Engineer: The surface this nanobody covers is a patch of strands, loops and helices on a CENP-V/GFA domain-containing protein from Sistotremastrum.

The target is: MSTPAAAEPASQTYKGHCHCGKFAYEFKHPSLDEYKAMTCNCSICSRKAYVHSKFLPVDDITFTSGSREELSKYIWKNGVVHHLFCPVDGCAVGAYVAPQNAMSINLNNVEDIDIAKVDKFMNNGKDS

The starting binder is: QVQLVESGGGLVQAGGSLRLSCTASGRTEYVQFMAWFRQAPGKERDRVSAINDDGRIIWYHDSVKGRFTISRDNAKNTVYLQMNSLKPEDTAVYYCAASLGFGFDDDDYVDYWGQGTQVTVSS

Co-folded model of the target and the binder:
């Protein structure tokens, strides 16, 4: 149960897409001006160069072109993690975690933000 | 950077209830998930339940579904585990955990642990 605490940033709608445009999506997220995005040093996250959004229930992500089911996936951790990407251009869309039915969005694909100015921290994932 | 303090453990008869609390302090704004784990004597530590920062993503181990409820109060930086219909096999040290990253099925990516609180369920 959450409360309207003073530290909770306002949410807004963000739009993302792969480079070729086959996949496009919208999602609500706390303002990226006030959100510290996760990066991860595990080998797959490093190779994908993710800047992760917060974890979102999949129903919070609305595809306006294509669908989540049409994305290519690389299945990791005995089916637990699905790395979703565009089959046409290879753009990493996000990381889906099956037990939680939730995923992060790769913020590098989000329109109208300056990704270099998004605050980031590194999570230590390489030991798993 | 994040400290976790559990409370609410104790001795209870089978069929009874307990509520565990875990209060987080420090740089809690980066915590993506909080979770309860438990470890019975001679067993590995198992994840019991998890909840994300806004409470909209919740996970339960199958052995506790329908009996345990995880919740949070962000104004107090506190996560709760309401444990109902307790069984002797629920006896364990219960640990609060916090993750800055992904919450997977195992204890991968737990960044911070509490010291644990004992729960003992007698028949």
């Amino acid at each position: 149960m959450s409360t309207p605490a003073a530290a909770e940033p306002a949410s807004q709608t963000y739009k993302g897409h792969c480079h070729c445009g086959k996949f496009a999506y919208e999602f609500k997220h706390p303002s990226l001006d006030e959100y510290k995005a996760m990066t991860c040093n595990c080998s797959i996250c490093s190779r994908k160069a993710y800047v992760h959004s917060k974890f979102l229930p999949v129903d919070d992500i609305t595809f306006t072109s294509g669908s989540r089911e049409e994305l290519s996936k690389y299945i990791w951790k005995n089916g637990v993690v699905h790395h979703l990407f565009c089959p046409v251009d290879g753009c990493a869309v996000g990381a889906y975690v099956a037990p939680q039915n939730a995923m992060s969005i790769n913020l590098n694909n989000v329109e109208d933000i300056d990704i270099a100015k998004v605050d980031k921290f590194m999570n230590n994932g390489k030991d798993s | 950077q994040v400290q976790l303090v559990e409370s609410g453990g104790g001795l209870v008869q089978a069929g009874g209830s307990l509520r565990l609390s875990c209060t987080a302090s420090g740089r809690t704004e980066y915590v993506q998930f909080m979770a309860w784990f438990r470890q019975a004597p001679g067993k590995e530590r198992d994840r019991v339940s998890a909840i994300n920062d806004d409470g909209r993503i919740i996970w339960y181990h199958d052995s506790v579904k329908g009996r345990f409820t995880i919740s949070r109060d962000n104004a107090k930086n506190t996560v709760y585990l309401q444990m109902n219909s307790l069984k002797p096999e629920d006896t364990a040290v219960y640990y609060c955990a916090a993750s800055l990253g992904f919450g997977f099925d195992d204890d991968d990516y737990v960044d911070y642990w509490g010291q644990g609180t004992q729960v003992t369920v007698s028949s």

Analyst: That patch mixes hydrophobic and charged side chains. Numbering is sequential along each chain, not by an antibody scheme. All structures and outcomes here are computed predictions, plausible but unmeasured.

Engineer: Gain, loss or no change from Asp106Tyr in the binder's CDR3?

Analyst: No change is predicted. The aspartate has no stable partner, while tyrosine rests against target Val81. That added contact is not enough, so the starting design remains the parent, the one we build on.

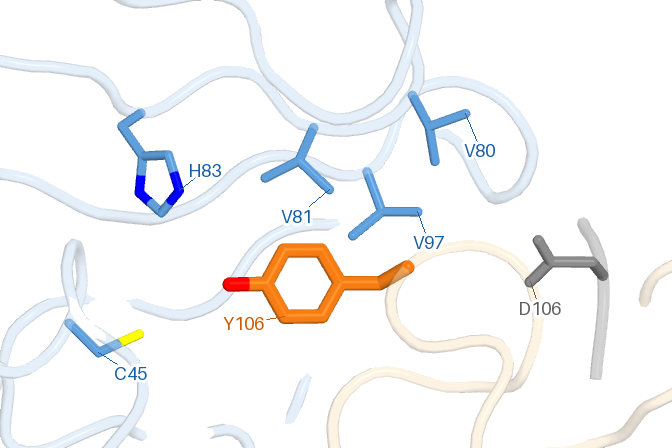
Asp106Tyr near target Val80 and Val81, with the old binder overlaid on the new pose, the old side chain gray, the new orange and the target blue. Each close-up shows one of several predicted models, with close polar atoms joined by dashes; only those that persist from model to model count as bonds in the text.

Engineer: Is my colleague right that Phe33Leu/Asp54Val should bind more poorly than the parent?

Analyst: Yes, predicted binding is far poorer. In the parent, CDR1's Phe33 lies against target Phe55 and Gln100, and CDR2's Asp54 pairs with target Lys54. The variant has no reliable placement; losing the ring, the charge or both could be responsible.

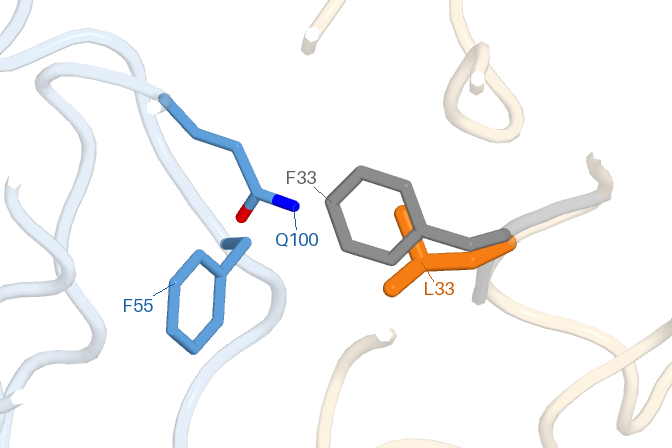
Phe33Leu overlaid on the earlier pose, beside target Phe55 and Gln100.

Engineer: So if I introduce Asp108Pro, does predicted binding go down?

Analyst: Yes, it drops, and the pose becomes uncertain. Proline cannot make the aspartate's salt bridge to target Lys77, and its ring may also distort CDR3.

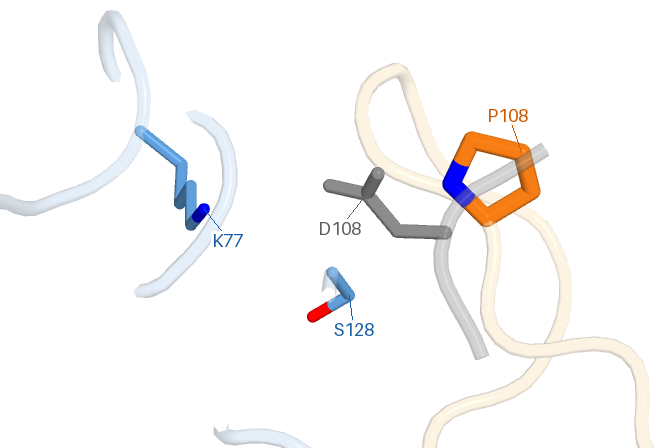
Asp108Pro with target Lys77 and Ser128.

Engineer: Gain, loss or no change from Tyr30Lys/Asp53Pro/Asp105Ser?

Analyst: A large predicted loss, with no dependable pose. The parent's Tyr30 hydrogen-bonds to target Lys36, its Asp53 pairs with target Lys54, and its Asp105 touches target Val80 and Pro99. Facing lysines may repel, and proline cannot form a salt bridge, but no single change can be blamed.

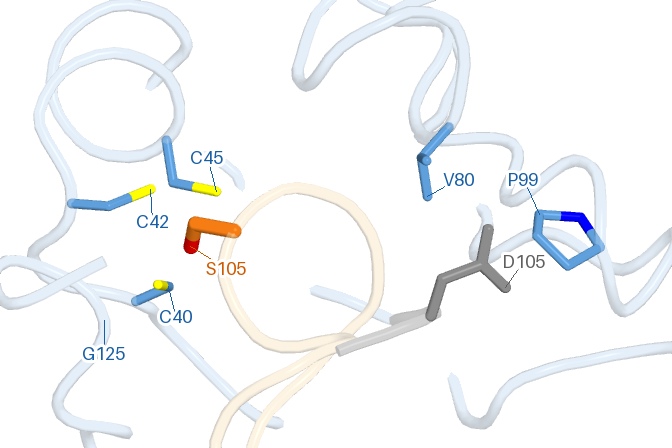
Asp105Ser overlaid on the earlier pose, near target Val80 and Pro99.

Engineer: My colleague expects Leu100Ala/Asp105Ile/Asp106Tyr to weaken binding. Do you agree?

Analyst: No, it is predicted to bind more strongly, and becomes the parent. Binder Ala100 still touches target Phe121. Isoleucine keeps target Val80 and Pro99 and adds Val97 and Gln100, while tyrosine meets target Lys77, Val80 and Val81. Shedding charges plausibly suits this valine-rich patch, although Asp106Tyr alone makes little difference.

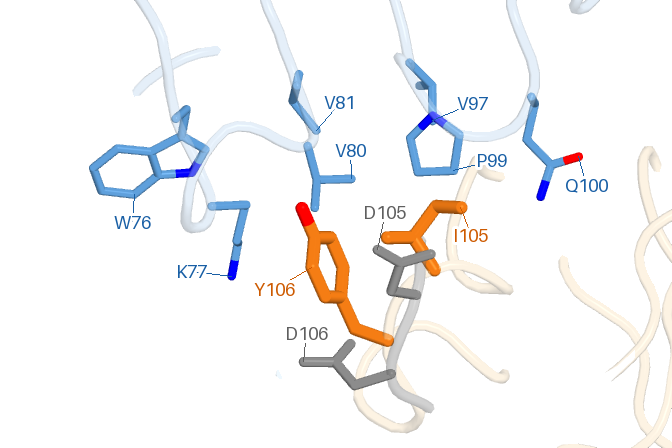
Asp105Ile/Asp106Tyr with target Lys77, Val80, Val81, Val97 and Pro99.

Engineer: If I introduce Trp59Thr in CDR2, does predicted binding go down?

Analyst: Yes, it drops. Threonine sits against target Gln100, which tryptophan only grazes, but the binder shifts. Its Gln32 loses a hydrogen bond to the backbone of target Phe55, and its Asp108 loses the bridge to target Lys77. The bulky ring may help set the binder's orientation.

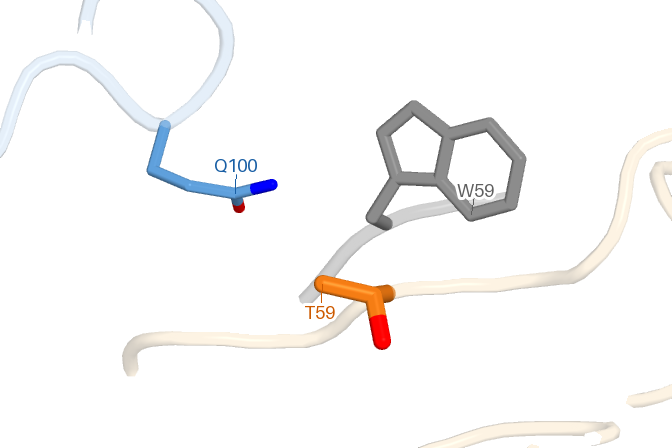
Trp59Thr beside target Gln100.

Engineer: Gain, loss or no change from Tyr106Arg/Asp108Gly?

Analyst: No change is predicted, so the parent stays. Arginine gives up the tyrosine's packing and puts a positive charge near target Lys77, while glycine removes the salt bridge to that lysine. Both look harmful, so the contacts do not explain this result.

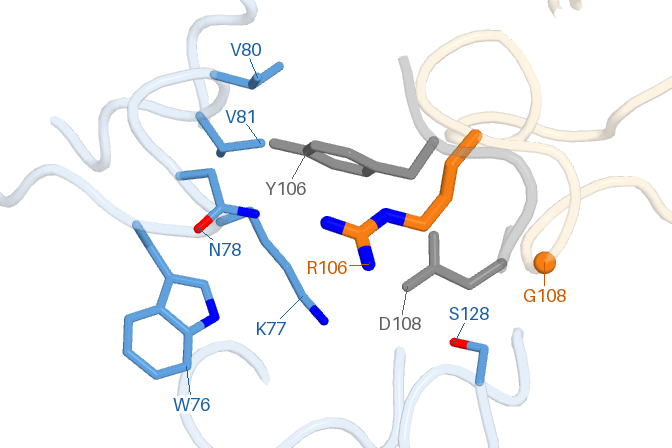
Tyr106Arg/Asp108Gly with target Lys77, Val80, Val81 and Ser128.

Engineer: Is Arg56Tyr/Tyr109Arg expected to bind more poorly, as my colleague thinks?

Analyst: Yes, far more poorly in the prediction, with no trustworthy pose. The parent's Arg56, in CDR2, lies on target Pro57 and pairs with target Asp60, while its Tyr109, in CDR3, touches target Ser128. Losing that charge pair is a plausible cause, but this design cannot separate the changes.

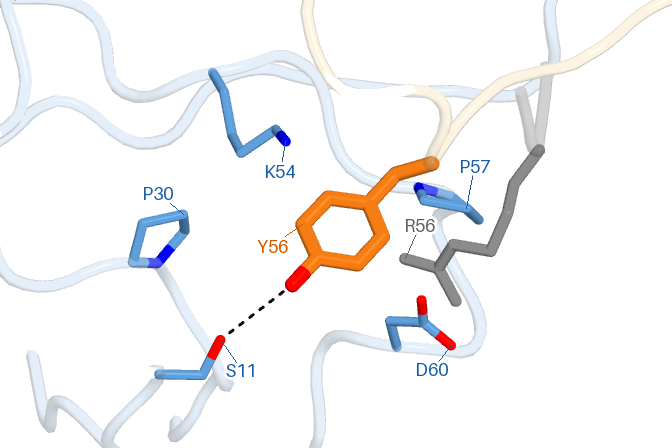
Arg56Tyr near target Lys54, Pro57 and Asp60.

Engineer: So with Phe102Trp, does predicted binding go down?

Analyst: No, it holds steady. This CDR3 phenylalanine nestles among target Met38, His52, Phe55 and Ala95. Tryptophan keeps those and reaches target Val97 and Ser104, but binder Asp108 loses its salt bridge. The pocket seems to accept either ring, and phenylalanine stays.

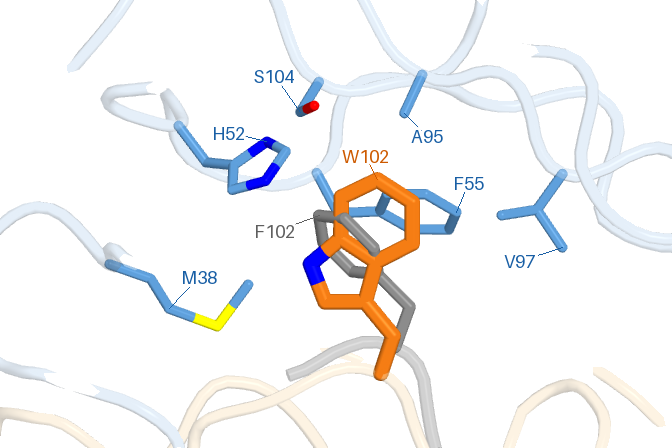
Phe102Trp among target Met38, His52, Phe55, Ala95, Val97 and Ser104.

Engineer: Gain, loss or no change from Tyr30Leu?

Analyst: No change is predicted. The CDR1 tyrosine leans on target Lys36 and Phe121, whereas leucine only brushes that lysine. Those contacts apparently contribute little, and the parent is kept.

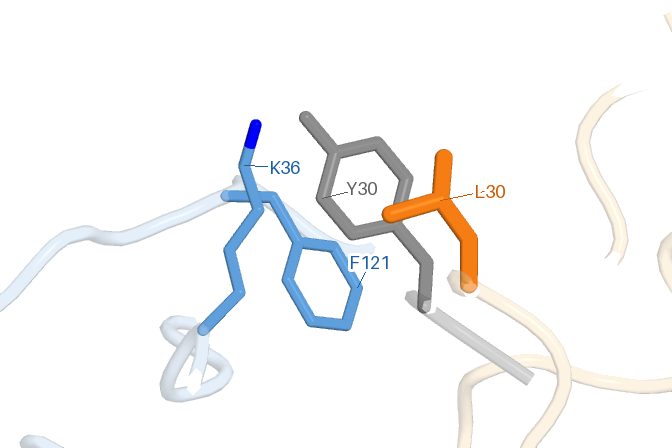
Tyr30Leu with target Lys36 and Phe121.

Engineer: My colleague predicts poorer binding for Ile105Asp/Tyr109Phe. What is your opinion?

Analyst: Modelled binding is comparable, so the parent stays. Aspartate loses target Val97 but hydrogen-bonds to target Gln100, and the ring at binder position 109 moves from target Ser128 to Lys77 and Val81. These effects may offset each other; isoleucine is dispensable in this combination.

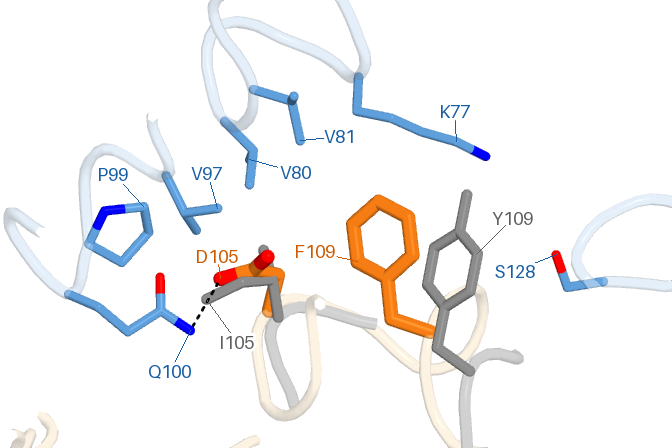
Ile105Asp/Tyr109Phe with target Lys77, Val81, Val97, Gln100 and Ser128.

Engineer: If I introduce Gly103Pro/Ile105Leu, does predicted binding go down?

Analyst: No, it goes up, making this the parent. Where glycine has no lasting contact, proline meets target Phe55, Val97 and Gln100. Leucine keeps only target Pro99 and Gln100. The pose shifts, settling binder Trp59 on target Gln100 and breaking binder Gln32's hydrogen bond to target Phe55. Proline may fill space and stiffen CDR3, though leucine could share the credit.

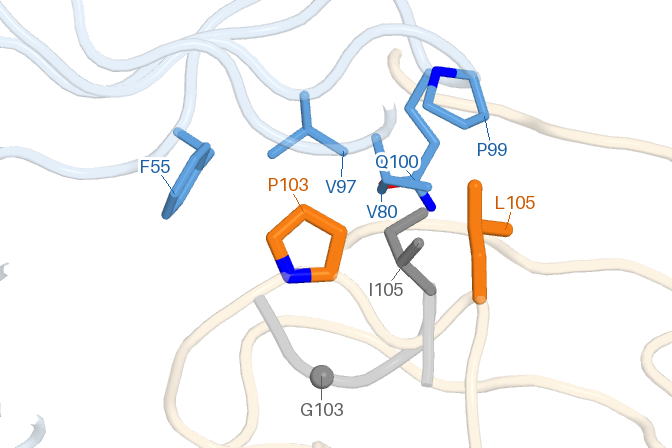
Gly103Pro/Ile105Leu with target Phe55, Val80, Val97, Pro99 and Gln100.

Engineer: Gain, loss or no change from Arg56Tyr alone?

Analyst: A large predicted loss, and the binder cannot be placed reliably. Tyrosine might still cover target Pro57, but it cannot replace arginine's charge opposite target Asp60. With the change isolated, that salt bridge looks important.

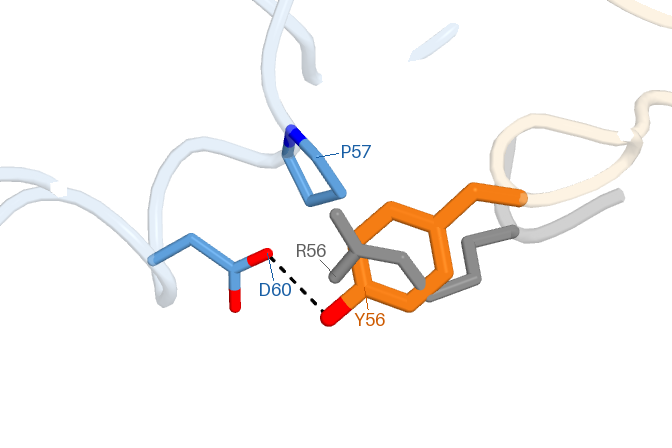
Arg56Tyr beside target Pro57 and Asp60.

Engineer: Is my colleague right to expect weaker binding from Ile57Val/Asp108Gln?

Analyst: Yes, predicted binding is much weaker. In CDR2, isoleucine spans target Phe55, Leu56, Pro57, Gln100 and Ala102; the shorter valine loses the first two. Binder Asp108 has no stable partner in this parent, and glutamine just skims target Ser128. Lost hydrophobic packing is therefore the likelier cause, though unproven.

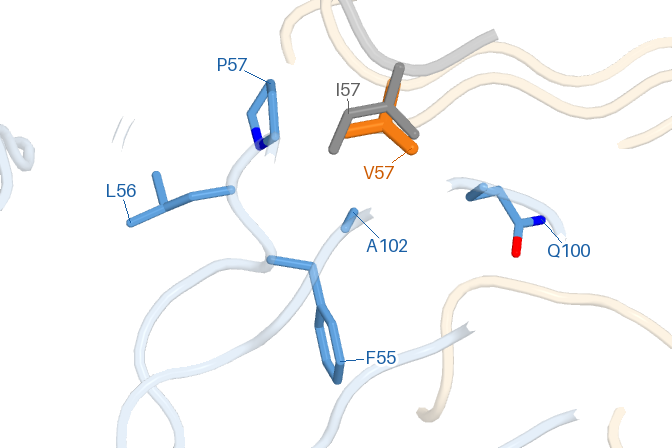
Ile57Val with target Phe55, Leu56, Pro57, Gln100 and Ala102.

Engineer: So with Ile57Asp/Gly101Ser/Tyr109Asp, does predicted binding go down?

Analyst: Yes, it drops steeply, leaving no convincing pose. The parent's Gly101 only grazes target Met38 and Phe55, as its Tyr109 does target Lys77. Putting a charge in isoleucine's largely nonpolar niche is probably costly, but the other changes may contribute.

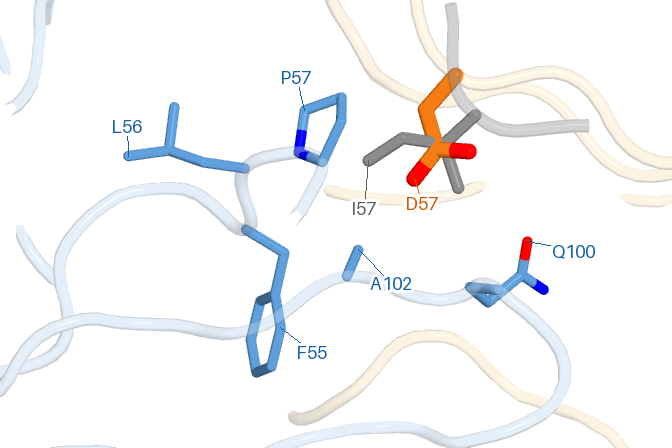
Ile57Asp near target Phe55, Leu56, Pro57 and Ala102.

Engineer: Gain, loss or no change from Ile57Val/Gly101Tyr/Tyr106Ile?

Analyst: A large predicted loss. The new tyrosine meets target Met38, His52 and Phe55, hydrogen-bonding to the histidine, and binder Ile106 keeps target Val80 and adds Lys77. But valine again loses target Phe55 and Leu56, the pose moves, and binder Phe102 leaves target Met38. The new contacts may come at the expense of better ones.

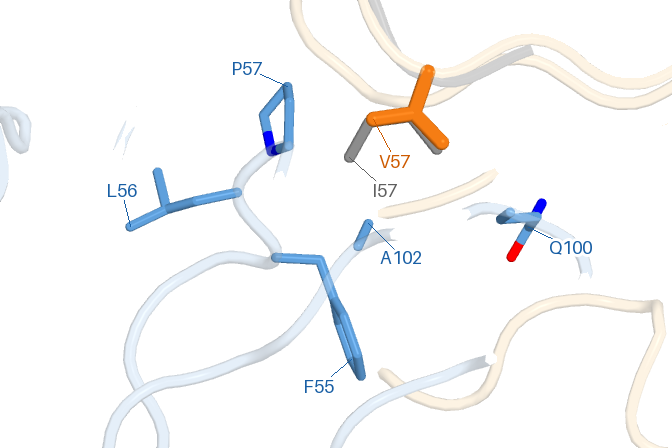
Ile57Val beside target Phe55, Leu56, Pro57 and Ala102.

Engineer: My colleague expects Thr28Met/Asp53Glu/Pro103Leu to bind more poorly. Is that so?

Analyst: Yes, the prediction agrees. Binder position 28 has no steady contact either way, and glutamate preserves the bridge to target Lys54. Leucine trades proline's contacts with target Phe55 and Gln100 for Val81, and the binder shifts, its Gln32 losing a hydrogen bond to target Tyr35. That points tentatively to the missing proline.

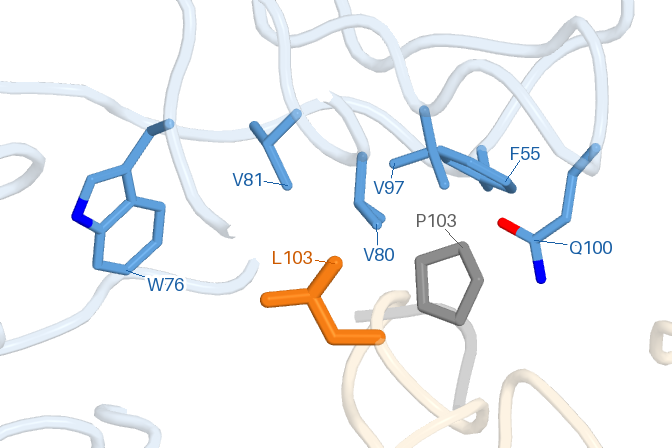
Pro103Leu with target Phe55, Val81, Val97 and Gln100.

Engineer: If I introduce Ile58Thr, does predicted binding go down?

Analyst: No, it goes up, and the change is kept. This CDR2 isoleucine has no persistent contact, and threonine scarcely reaches target Gln100. Elsewhere, binder Phe102 gains target Asn123, and binder Tyr106 exchanges target Val80 for His83 and Val97. The benefit seems indirect, since the local contacts do not explain it.

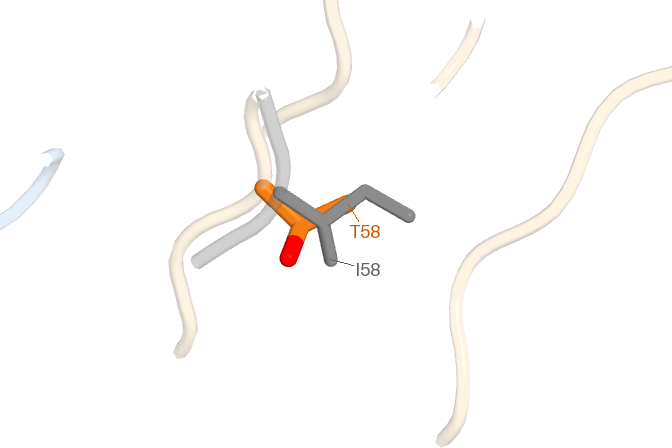
Ile58Thr, with no target residue near enough to draw.

Engineer: Which design comes out best, and what does this target want?

Analyst: That one, carrying Ile58Thr/Leu100Ala/Gly103Pro/Asp105Leu/Asp106Tyr. It is predicted to bind far better than the start, with a confidently modelled interface.

Its sequence is: QVQLVESGGGLVQAGGSLRLSCTASGRTEYVQFMAWFRQAPGKERDRVSAINDDGRITWYHDSVKGRFTISRDNAKNTVYLQMNSLKPEDTAVYYCAASAGFPFLYDDYVDYWGQGTQVTVSS

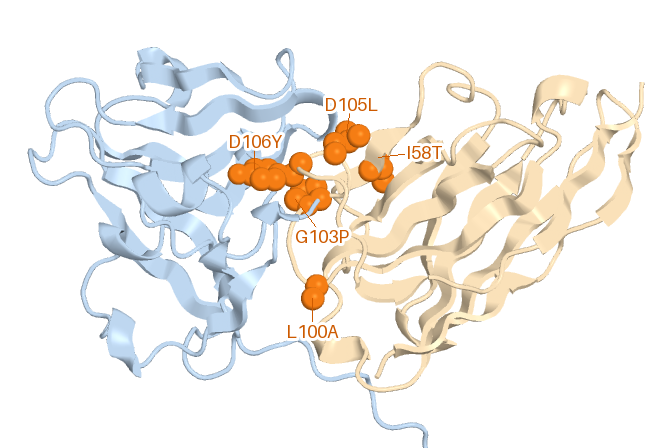
The final complex, with the target pale blue, the binder pale orange and side chains that differ from the start as orange spheres.

Analyst: In the binder's CDR2, the predictions favor a positive Arg56 opposite target Asp60, an acid at 53 facing target Lys54, and a hydrophobic Ile57 against target Leu56, Pro57 and Ala102. Beside them, they prefer the small, polar Thr58 and the bulky Trp59. In CDR1, the aromatic Phe33 stays on target Phe55.

In CDR3, they favor an aromatic ring at 102 among target Met38, His52 and Phe55, and the pairing of Pro103 on target Phe55 with Leu105 on target Pro99 and Gln100. Binder Tyr106 covers target Val81, His83 and Val97, though that position appears more tolerant.

They argue against replacing binder Arg56 with tyrosine, shrinking Trp59 to threonine or putting proline at 108 and, from combined changes only, against shortening or charging Ile57. Extra contacts alone do not ensure better predicted binding.